# Mutating a nanobody against a bacterial YCII-related protein

The target was a bacterial protein containing a YCII-related domain. Its site combined a helical surface with neighboring strands and loops.

Target sequence: MSQRIAYVYFMDDKPQQIAEQIAAHIDYWKTAELSNYEGGPFSDHSGGLILFDAEDLENAQQIVEQDPFQKYQLLHCHRLKVWLPE

Starting nanobody: EVQLVESGGGLVQTGGSLRLSCTASGSISNLFVVGWYRQVPGTQYELVAGILSDGEILYEDSVKGRFTISRDNAKNTLYLQMNSLKPEDTGMYYCAGFERPAFDGSWGQGTQVTVSS

Backbone model:
């Protein structure tokens, strides 16, 4: 059984490194071929929300850890949760 | 959403020069970053040169001193002057603009730069 995953992240104040990684970040999520994928920035562009289906939270954790923004420590904070939509 | 169109790529010998141009459908001065990114097939996109919203200019280390990014805000046009080209500079070059460090951005179609020995 797959689970619905919500991933919320907020950017750190590292504009030079973010500029270097933003194209790779977008490409990573675009090419990840995740089930039921939806993603986009918050309206103030402080961060974003990514929704997708994964086998479990451990599988989801492995997926988000490959994001260039995580790999290069460009996030101020982030949360990964199993989401139970009504 | 700003649309971007690149031109100026081509085949050039080592030591040669090219000038890339990128015309935007709207203002590029408000963006978090507007710049040139390149990809060699099978590799990640890398920033070649960019202009941040505060006007700071960034260059990849391997192109410093050889490439110059510039912008004409009146024409909504971004330029990359590429001198002393090397085979390692071969790749698809994209003009891209990102409004904030988030998902949304505008890319051009890409222009191929090939540097022969």
């Amino acid at each position: 059984m797959s689970q619905r995953i919500a991933y919320v992240y907020f950017m750190d104040d590292k504009p030079q490194q973010i500029a270097e990684q933003i194209a790779a970040h977008i490409d990573y999520w675009k090419t990840a071929e995740l089930s039921n994928y939806e993603g986009g920035p918050f309206s103030d562009h402080s961060g974003g929300l990514i929704l997708f289906d994964a086998e479990d939270l451990e599988n989801a954790q492995q997926i988000v850890e490959q994001d260039p923004f995580q790999k290069y420590q460009l996030l101020h904070c982030h949360r990964l949760k199993v989401w139970l939509p009504e | 959403e700003v649309q971007l169109v690149e031109s100026g790529g081509g085949l050039v010998q080592t030591g040669g020069s090219l000038r890339l141009s990128c015309t935007a459908s709207g203002s590029i001065s408000n963006l978090f970053v507007v710049g040139w990114y390149r990809q060699v097939p099978g590799t990640q996109y890398e920033l070649v040169a960019g202009i941040l919203s505060d006007g700071e200019i960034l260059y990849e280390d391997s192109v410093k001193g050889r490439f110059t990014i510039s912008r004409d805000n009146a024409k909504n046009t971004l330029y990359l002057q590429m001198n002393s080209l090397k085979p390692e500079d071969t790749g698809m070059y994209y003009c891209a603009g990102f409004e904030r460090p988030a998902f949304d951005g505008s890319w051009g179609q890409g222009t191929q730069v090939t540097v022969s020995s």

The structures and binding effects here are model predictions, not experimental results. Numbering is sequential along each chain, rather than following an antibody scheme. Every mutation was in the binder, and each variant was built on and compared with the working design, the best up to that point.

## Glutamate 56 to aspartate, arginine 100 to leucine, proline 101 to asparagine

In CDR2, Glu56 hydrogen-bonded to target Gln16. In CDR3, Arg100 touched target His45 and Pro101 touched Met11. The modelled interface was about as good after these mutations, so the starting design stayed.

The binder shifted, and Asp56 lost its contact. Leu100 settled among target Met11, Ile22, His45, Gly47 and Phe69, while Asn101 hydrogen-bonded to His25, Tyr37 and the Leu49 backbone. Gains and losses may have cancelled.

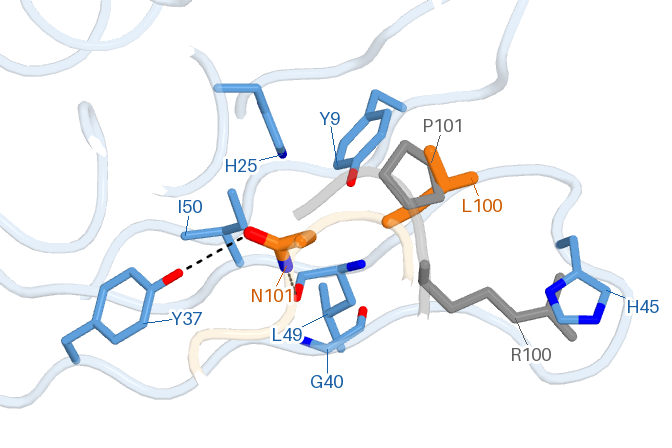
Arginine 100 to leucine and proline 101 to asparagine near target His25, Tyr37 and His45, with the old binder overlaid on the new pose (old side chains gray, new orange, target blue). Throughout, dashed lines are the polar contacts of just the one model drawn; the text goes by what most predictions agree on, which may be fewer bonds.

## Arginine 100 to leucine

Arg100 again began against target His45. Replacing it alone improved the modelled interface, and this became the working design.

Leu100 packed against target Met11 and made a backbone hydrogen bond to His45, while binder Pro101 gained target Tyr9 and Pro41. Leucine probably suited this greasy patch better than a charged side chain.

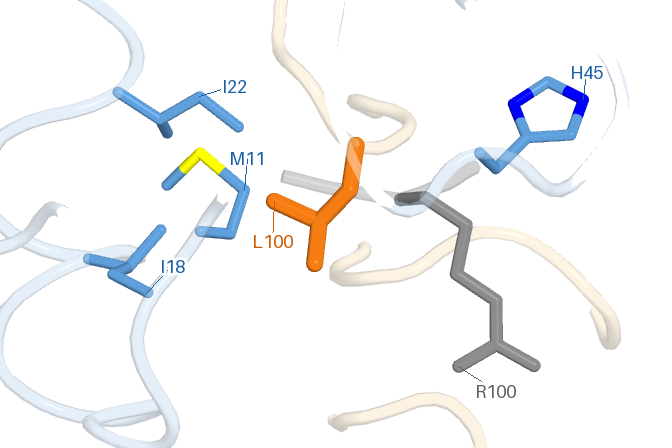
Arginine 100 to leucine beside target Met11, Ile18, Ile22 and His45.

## Phenylalanine 98 to leucine, alanine 102 to tryptophan

Phe98 lay on target Ile22, Ala23 and Ile26. Ala102 touched target Ile22, Ile26 and Phe69, and its backbone hydrogen-bonded to His25. The calculation strongly disfavored this pair.

Leu98 kept the same partners, but the pose shifted and Trp102 lay against target Ile26, Trp29, Lys30 and Tyr37. The indole may have been too big for alanine's space.

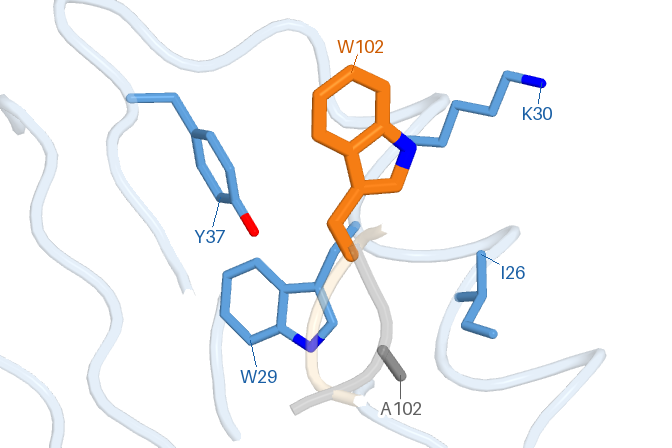
Alanine 102 to tryptophan near target Trp29, Lys30 and Tyr37, with the old binder overlaid.

## Valine 33 to threonine, proline 101 to glycine, phenylalanine 103 to tyrosine

Val33 in CDR1 grazed target Ala19. Pro101 contacted target Tyr9, Met11, Pro41, His45 and Gly47, while Phe103 lay against Tyr9, Gly39, Gly40, Pro41, Gly48 and Ile50. The modelled interface deteriorated sharply.

Thr33 only brushed target Ile22, and Tyr103 moved to Lys30 and Tyr37. Gly101 made backbone hydrogen bonds, but these apparently could not replace the lost packing on the strands.

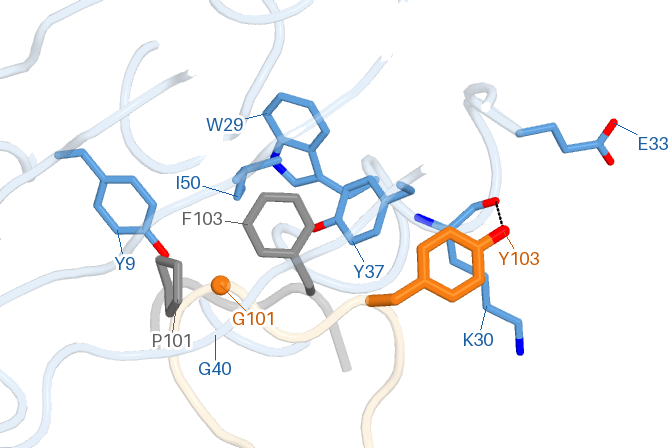
Proline 101 to glycine and phenylalanine 103 to tyrosine near target Tyr9, Lys30 and Tyr37, with the old binder overlaid.

## Phenylalanine 32 to glutamine, proline 101 to histidine

Phe32 covered target Pro15, Ile18, Ala19 and Ile22, and Pro101 packed around Tyr9 and Pro41. These mutations were expected to hurt considerably.

Gln32 found no lasting partner, and His101 kept only target Pro41. Losing nonpolar packing at both places was a likely cause.

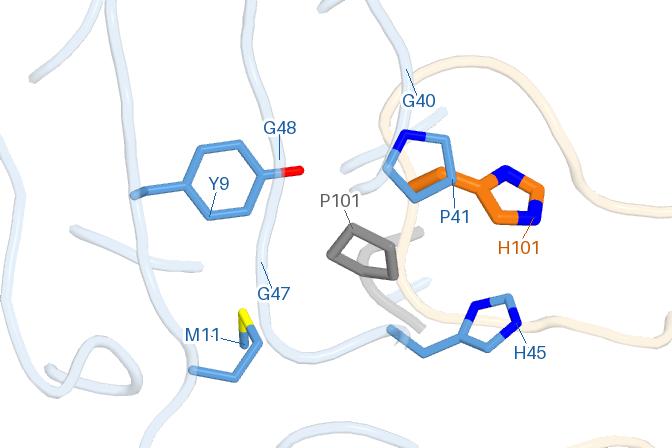
Proline 101 to histidine near target Tyr9, Met11 and Pro41.

## Leucine 100 to valine, alanine 102 to valine

Leu100 touched target Met11 and His45, and Ala102 sat by Ile22, Ile26 and Phe69. The double valine was computed to be unfavorable.

Val100 touched only target His45, while Val102 kept its His25 bond but moved to Tyr9, Pro41 and Gly47. Branching next to the backbone may have rearranged the loop.

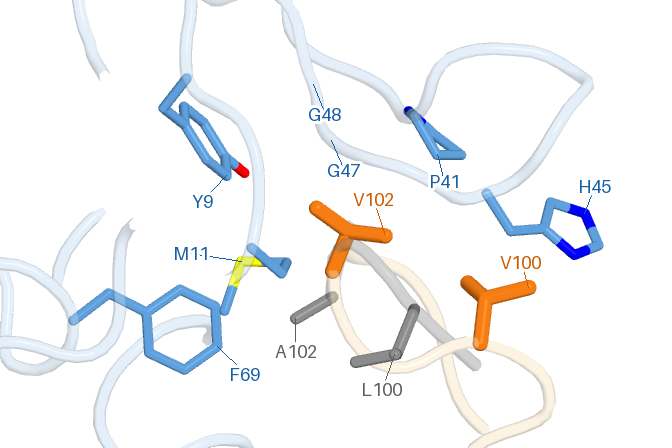
Leucine 100 and alanine 102 to valine near target Tyr9, Pro41 and His45.

## Alanine 102 to tyrosine, phenylalanine 103 to glutamate

Ala102 bonded to target His25, and Phe103 covered the strands around Gly40 and Ile50. The calculation disfavored the variant by a wide margin.

Tyr102 moved to target Pro41 and His45, and Glu103 made only a hydrogen bond to Tyr37. A carboxylate was probably a poor substitute for a ring on that surface.

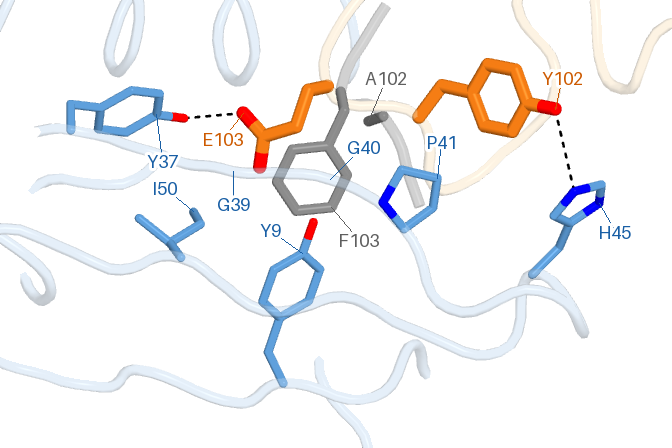
Alanine 102 to tyrosine and phenylalanine 103 to glutamate near target Tyr37, Pro41 and His45.

## Leucine 52 to threonine, leucine 100 to valine

Leu52 in CDR2 rested on target Pro15, and Leu100 on Met11. With both shortened, the modelled interface deteriorated.

Thr52 hardly reached Pro15. Val100 kept Met11 but lost the backbone bond to target His45, and binder Pro101 lost its bond to target Tyr9. Either mutation could have been responsible.

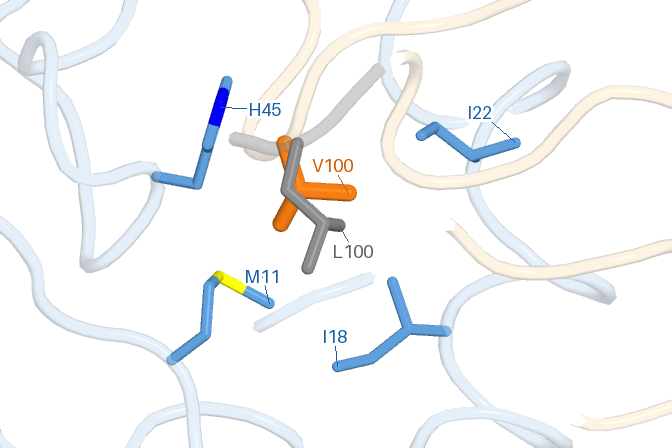
Leucine 100 to valine beside target Met11, Ile22 and His45.

## Alanine 102 to phenylalanine

Ala102 was tucked against target Ile22, Ile26 and Phe69, with its backbone bonded to His25. This single mutation was computed to be highly unfavorable.

Phe102 lost that bond and only skimmed target His25 and Ile26. Despite the nonpolar surroundings, there seemed to be no room for a ring.

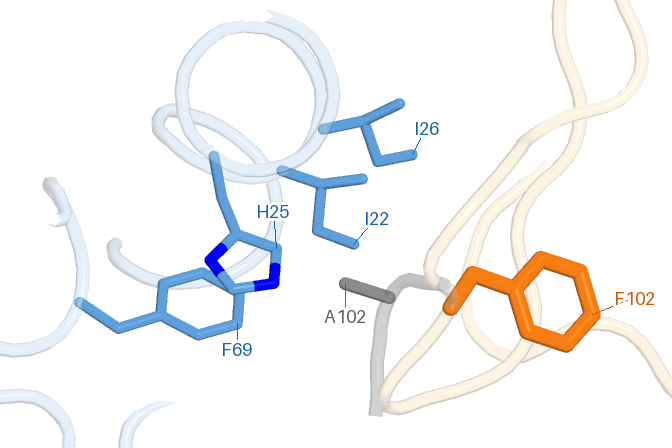
Alanine 102 to phenylalanine near target Ile22, His25, Ile26 and Phe69.

## Leucine 100 to asparagine

Leu100 packed on target Met11 and bonded to His45 through its backbone. Asparagine was expected to hurt.

Asn100 merely rested against His45, and binder Pro101 lost target Tyr9. Since the two side chains are similar in size, leucine's hydrophobicity probably mattered.

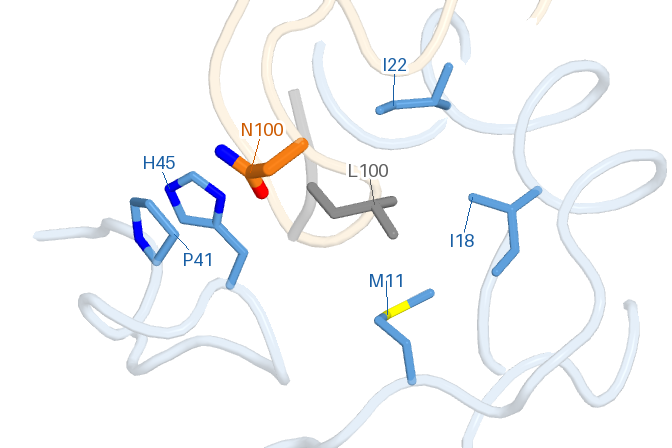
Leucine 100 to asparagine near target Met11, Pro41 and His45.

## Alanine 102 to leucine, phenylalanine 103 to tyrosine, glycine 105 to tyrosine

Ala102 sat by target His25, Phe103 lay on the strands, and Gly105 grazed target Ile26. The modelled interface deteriorated badly.

In a shifted pose, Leu102 met target Trp29 and Tyr37, Tyr103 scarcely touched Ile26, and Tyr105 had no steady partner. The added bulk probably displaced CDR3.

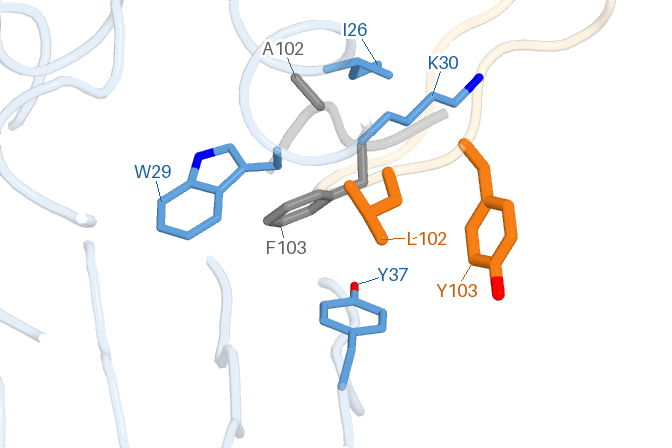
Alanine 102 to leucine and phenylalanine 103 to tyrosine near target Ile26, Trp29 and Tyr37, with the old binder overlaid.

## Asparagine 30 to serine, alanine 102 to glycine

Asn30 in CDR1 had no steady contact, whereas Ala102 touched target Ile22, His25, Ile26 and Phe69. The calculation favored this variant, and both mutations entered the working design.

Ser30 also stayed clear of the target. Gly102 kept only the backbone bond to target His25, and binder Leu100 lost target Met11. Glycine may have eased a tight turn, but the contacts did not explain the gain, and neither mutation was tested alone.

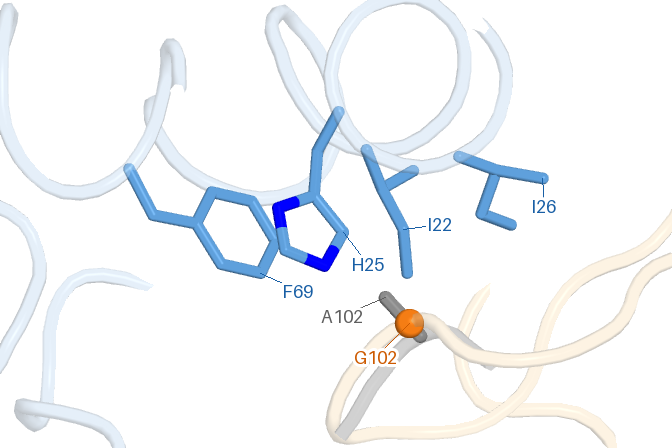
Alanine 102 to glycine near target Ile22, His25, Ile26 and Phe69.

## Serine 53 to arginine, phenylalanine 103 to threonine

Ser53 in CDR2 had no regular partner, while Phe103 still covered the target's strands. The pair was expected to hurt substantially.

Arg53 added no contact, and Thr103 kept only target Pro41. The backbone bonds from binder Pro101 and Gly102 also disappeared, suggesting that the ring had supported this loop arrangement.

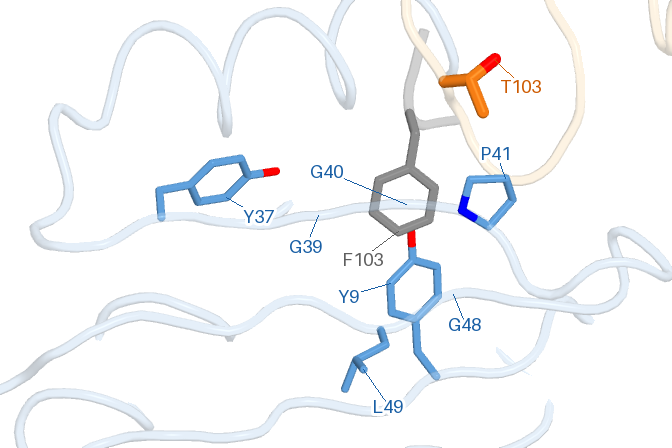
Phenylalanine 103 to threonine near target Tyr9, Gly40 and Pro41.

## Glutamate 56 to glycine, phenylalanine 98 to valine, leucine 100 to serine

Glu56 bonded to target Gln16, Phe98 covered Ile22, Ala23 and Ile26, and the Leu100 backbone bonded to His45. Trimming all three was computed to be very unfavorable.

Gly56 lost contact, Val98 kept only target Ile22, and Ser100 lay against Pro41 and His45. The smaller residues probably left too much nonpolar surface uncovered.

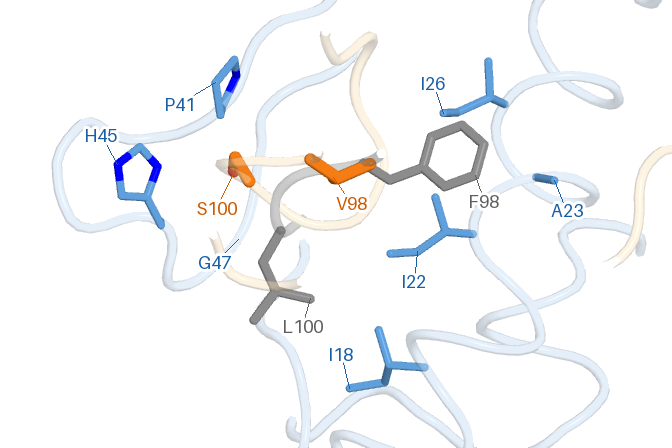
Phenylalanine 98 to valine and leucine 100 to serine near target Ile22, Ile26 and His45.

## Phenylalanine 32 to glycine, leucine 58 to arginine, leucine 100 to phenylalanine

Phe32 lay on the target helix from Pro15 to Ile22, Leu58 touched target Gln16, and Leu100 bonded to His45. The calculation heavily disfavored this combination.

No reliable pose emerged, so new contacts could not be assigned. Removing the Phe32 ring was one plausible cause.

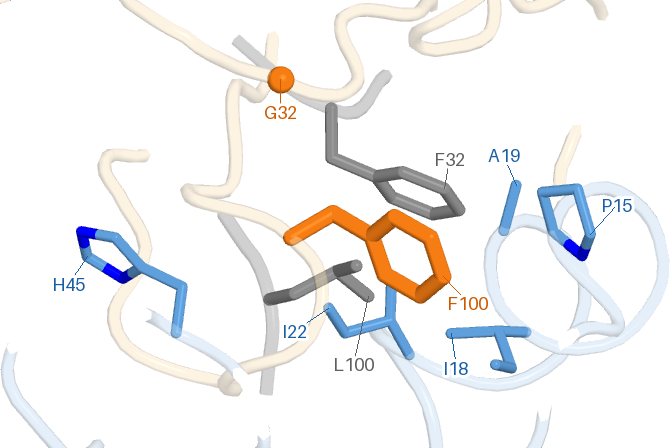
Phenylalanine 32 to glycine and leucine 100 to phenylalanine, with target Pro15, Ile18, Ile22 and His45.

## Glutamate 99 to arginine, proline 101 to serine, phenylalanine 103 to threonine

Glu99 grazed target Ile22 and His45, while Pro101 and Phe103 shared the surface around Tyr9 and Pro41. The modelled interface improved, and all three mutations joined the working design.

The pose shifted. Arg99 packed on target Pro41, Ser101 hydrogen-bonded to the Gly40 and Leu49 backbones, and Thr103 moved to Trp29, Lys30 and Tyr37. Threonine had fared poorly while Pro101 remained, so serine's hold on the strands may have made the ring dispensable, though no variant isolated this.

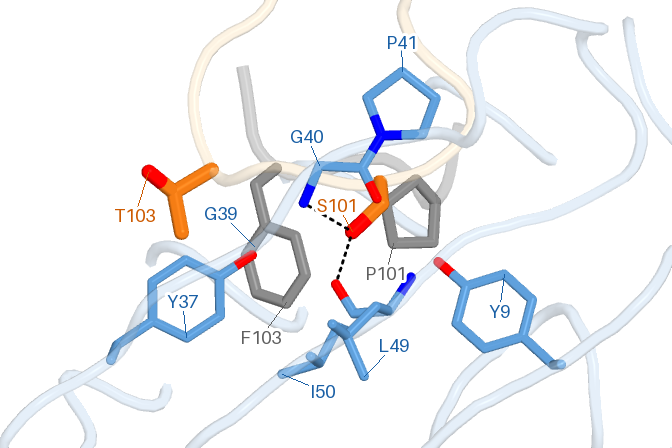
Proline 101 to serine and phenylalanine 103 to threonine near target Tyr37, Gly40 and Leu49, with the old binder overlaid.

## Glycine 102 to proline

The Gly102 backbone now hydrogen-bonded to target Tyr37. Proline was expected to hurt greatly.

Pro102 lost that bond and only brushed target His25 and Ile26. Its ring restricts the backbone and removes the amide hydrogen, either of which could have spoiled the turn.

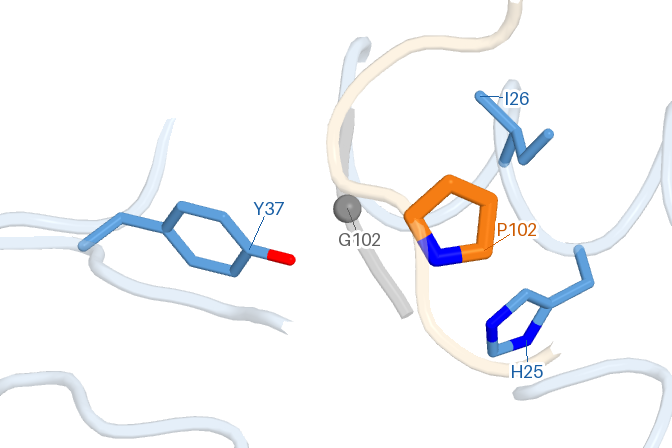
Glycine 102 to proline near target His25, Ile26 and Tyr37.

## Leucine 52 to tyrosine, serine 53 to arginine, threonine 103 to isoleucine

Leu52 grazed target Pro15, Ser53 touched His45, and Thr103 lay against Trp29, Lys30 and Tyr37. The modelled interface deteriorated markedly.

Tyr52 packed on target Pro15 and Ile18, and Arg53 bonded to the His45 backbone, but Ile103 barely reached Ile26. The CDR2 gains may have come at the expense of CDR3's fit.

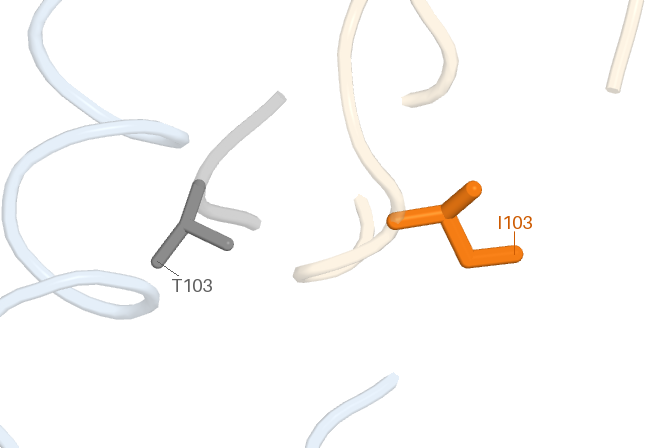
Threonine 103 to isoleucine, with the old binder overlaid and no target residue close enough to draw.

## Arginine 99 to glutamine, serine 101 to asparagine, glycine 102 to alanine

Arg99 touched target Pro41, Ser101 bonded to the Gly40 and Leu49 backbones, and Gly102 bonded to Tyr37. These mutations were computed to be strongly unfavorable.

Gln99 and Asn101 kept the packing, and Ala102 touched target Trp29 and Tyr37, but those hydrogen bonds vanished, as did the one from binder Leu100 to target His25. The loop probably could not accommodate even modest extra bulk at 101 and 102.

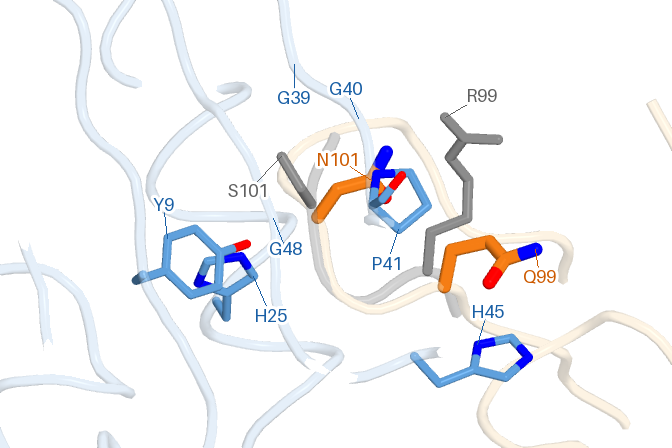
Arginine 99 to glutamine and serine 101 to asparagine near target His25, Gly40 and Pro41.

## The resulting design

The best design carried Ser30, Arg99, Leu100, Ser101, Gly102 and Thr103. The calculation favored it far above the start, and its interface was predicted with confidence.

Final nanobody: EVQLVESGGGLVQTGGSLRLSCTASGSISSLFVVGWYRQVPGTQYELVAGILSDGEILYEDSVKGRFTISRDNAKNTLYLQMNSLKPEDTGMYYCAGFRLSGTDGSWGQGTQVTVSS

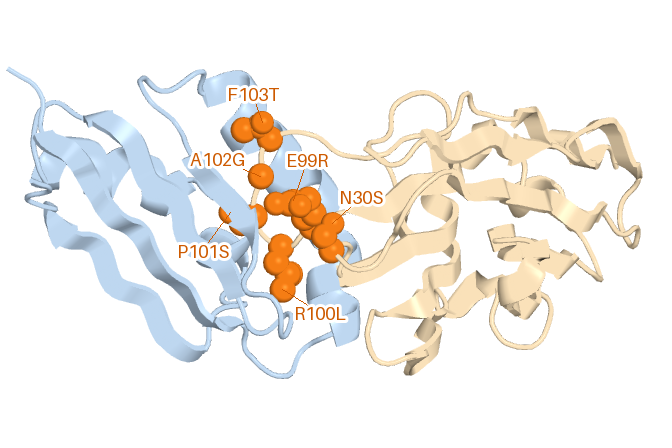
The whole final complex, with the target pale blue, the binder pale orange and side chains that differ from the start as orange spheres.

## What this target wants from a binder

The predictions favored a compact CDR3 between the target's helices and strands. Leucine at 100 had the clearest support, ending up against target Met11, His45, Gly47 and Phe69, with backbone bonds to Tyr9 and His25. Serine at 101 bonded to the strand backbone, and position 102 did best as glycine. Arg99 on target Pro41 and Thr103 by Trp29 and Tyr37 were favored as a set with Ser101. While Pro101 remained, every variant replacing Phe103 was disfavored.

On the helical side, the predictions favored keeping Phe32 and Phe98 around target Ile18, Ile22 and Ala23, though neither was mutated alone. Binder Tyr37, Leu47, Leu58 and Trp107 added contacts along the same surface.

The changes to avoid, by these calculations, were bulk or proline at 102, shorter or polar residues at 100, and loss of those two aromatic rings. Extra contacts elsewhere did not rescue variants that disturbed CDR3's backbone hydrogen bonds.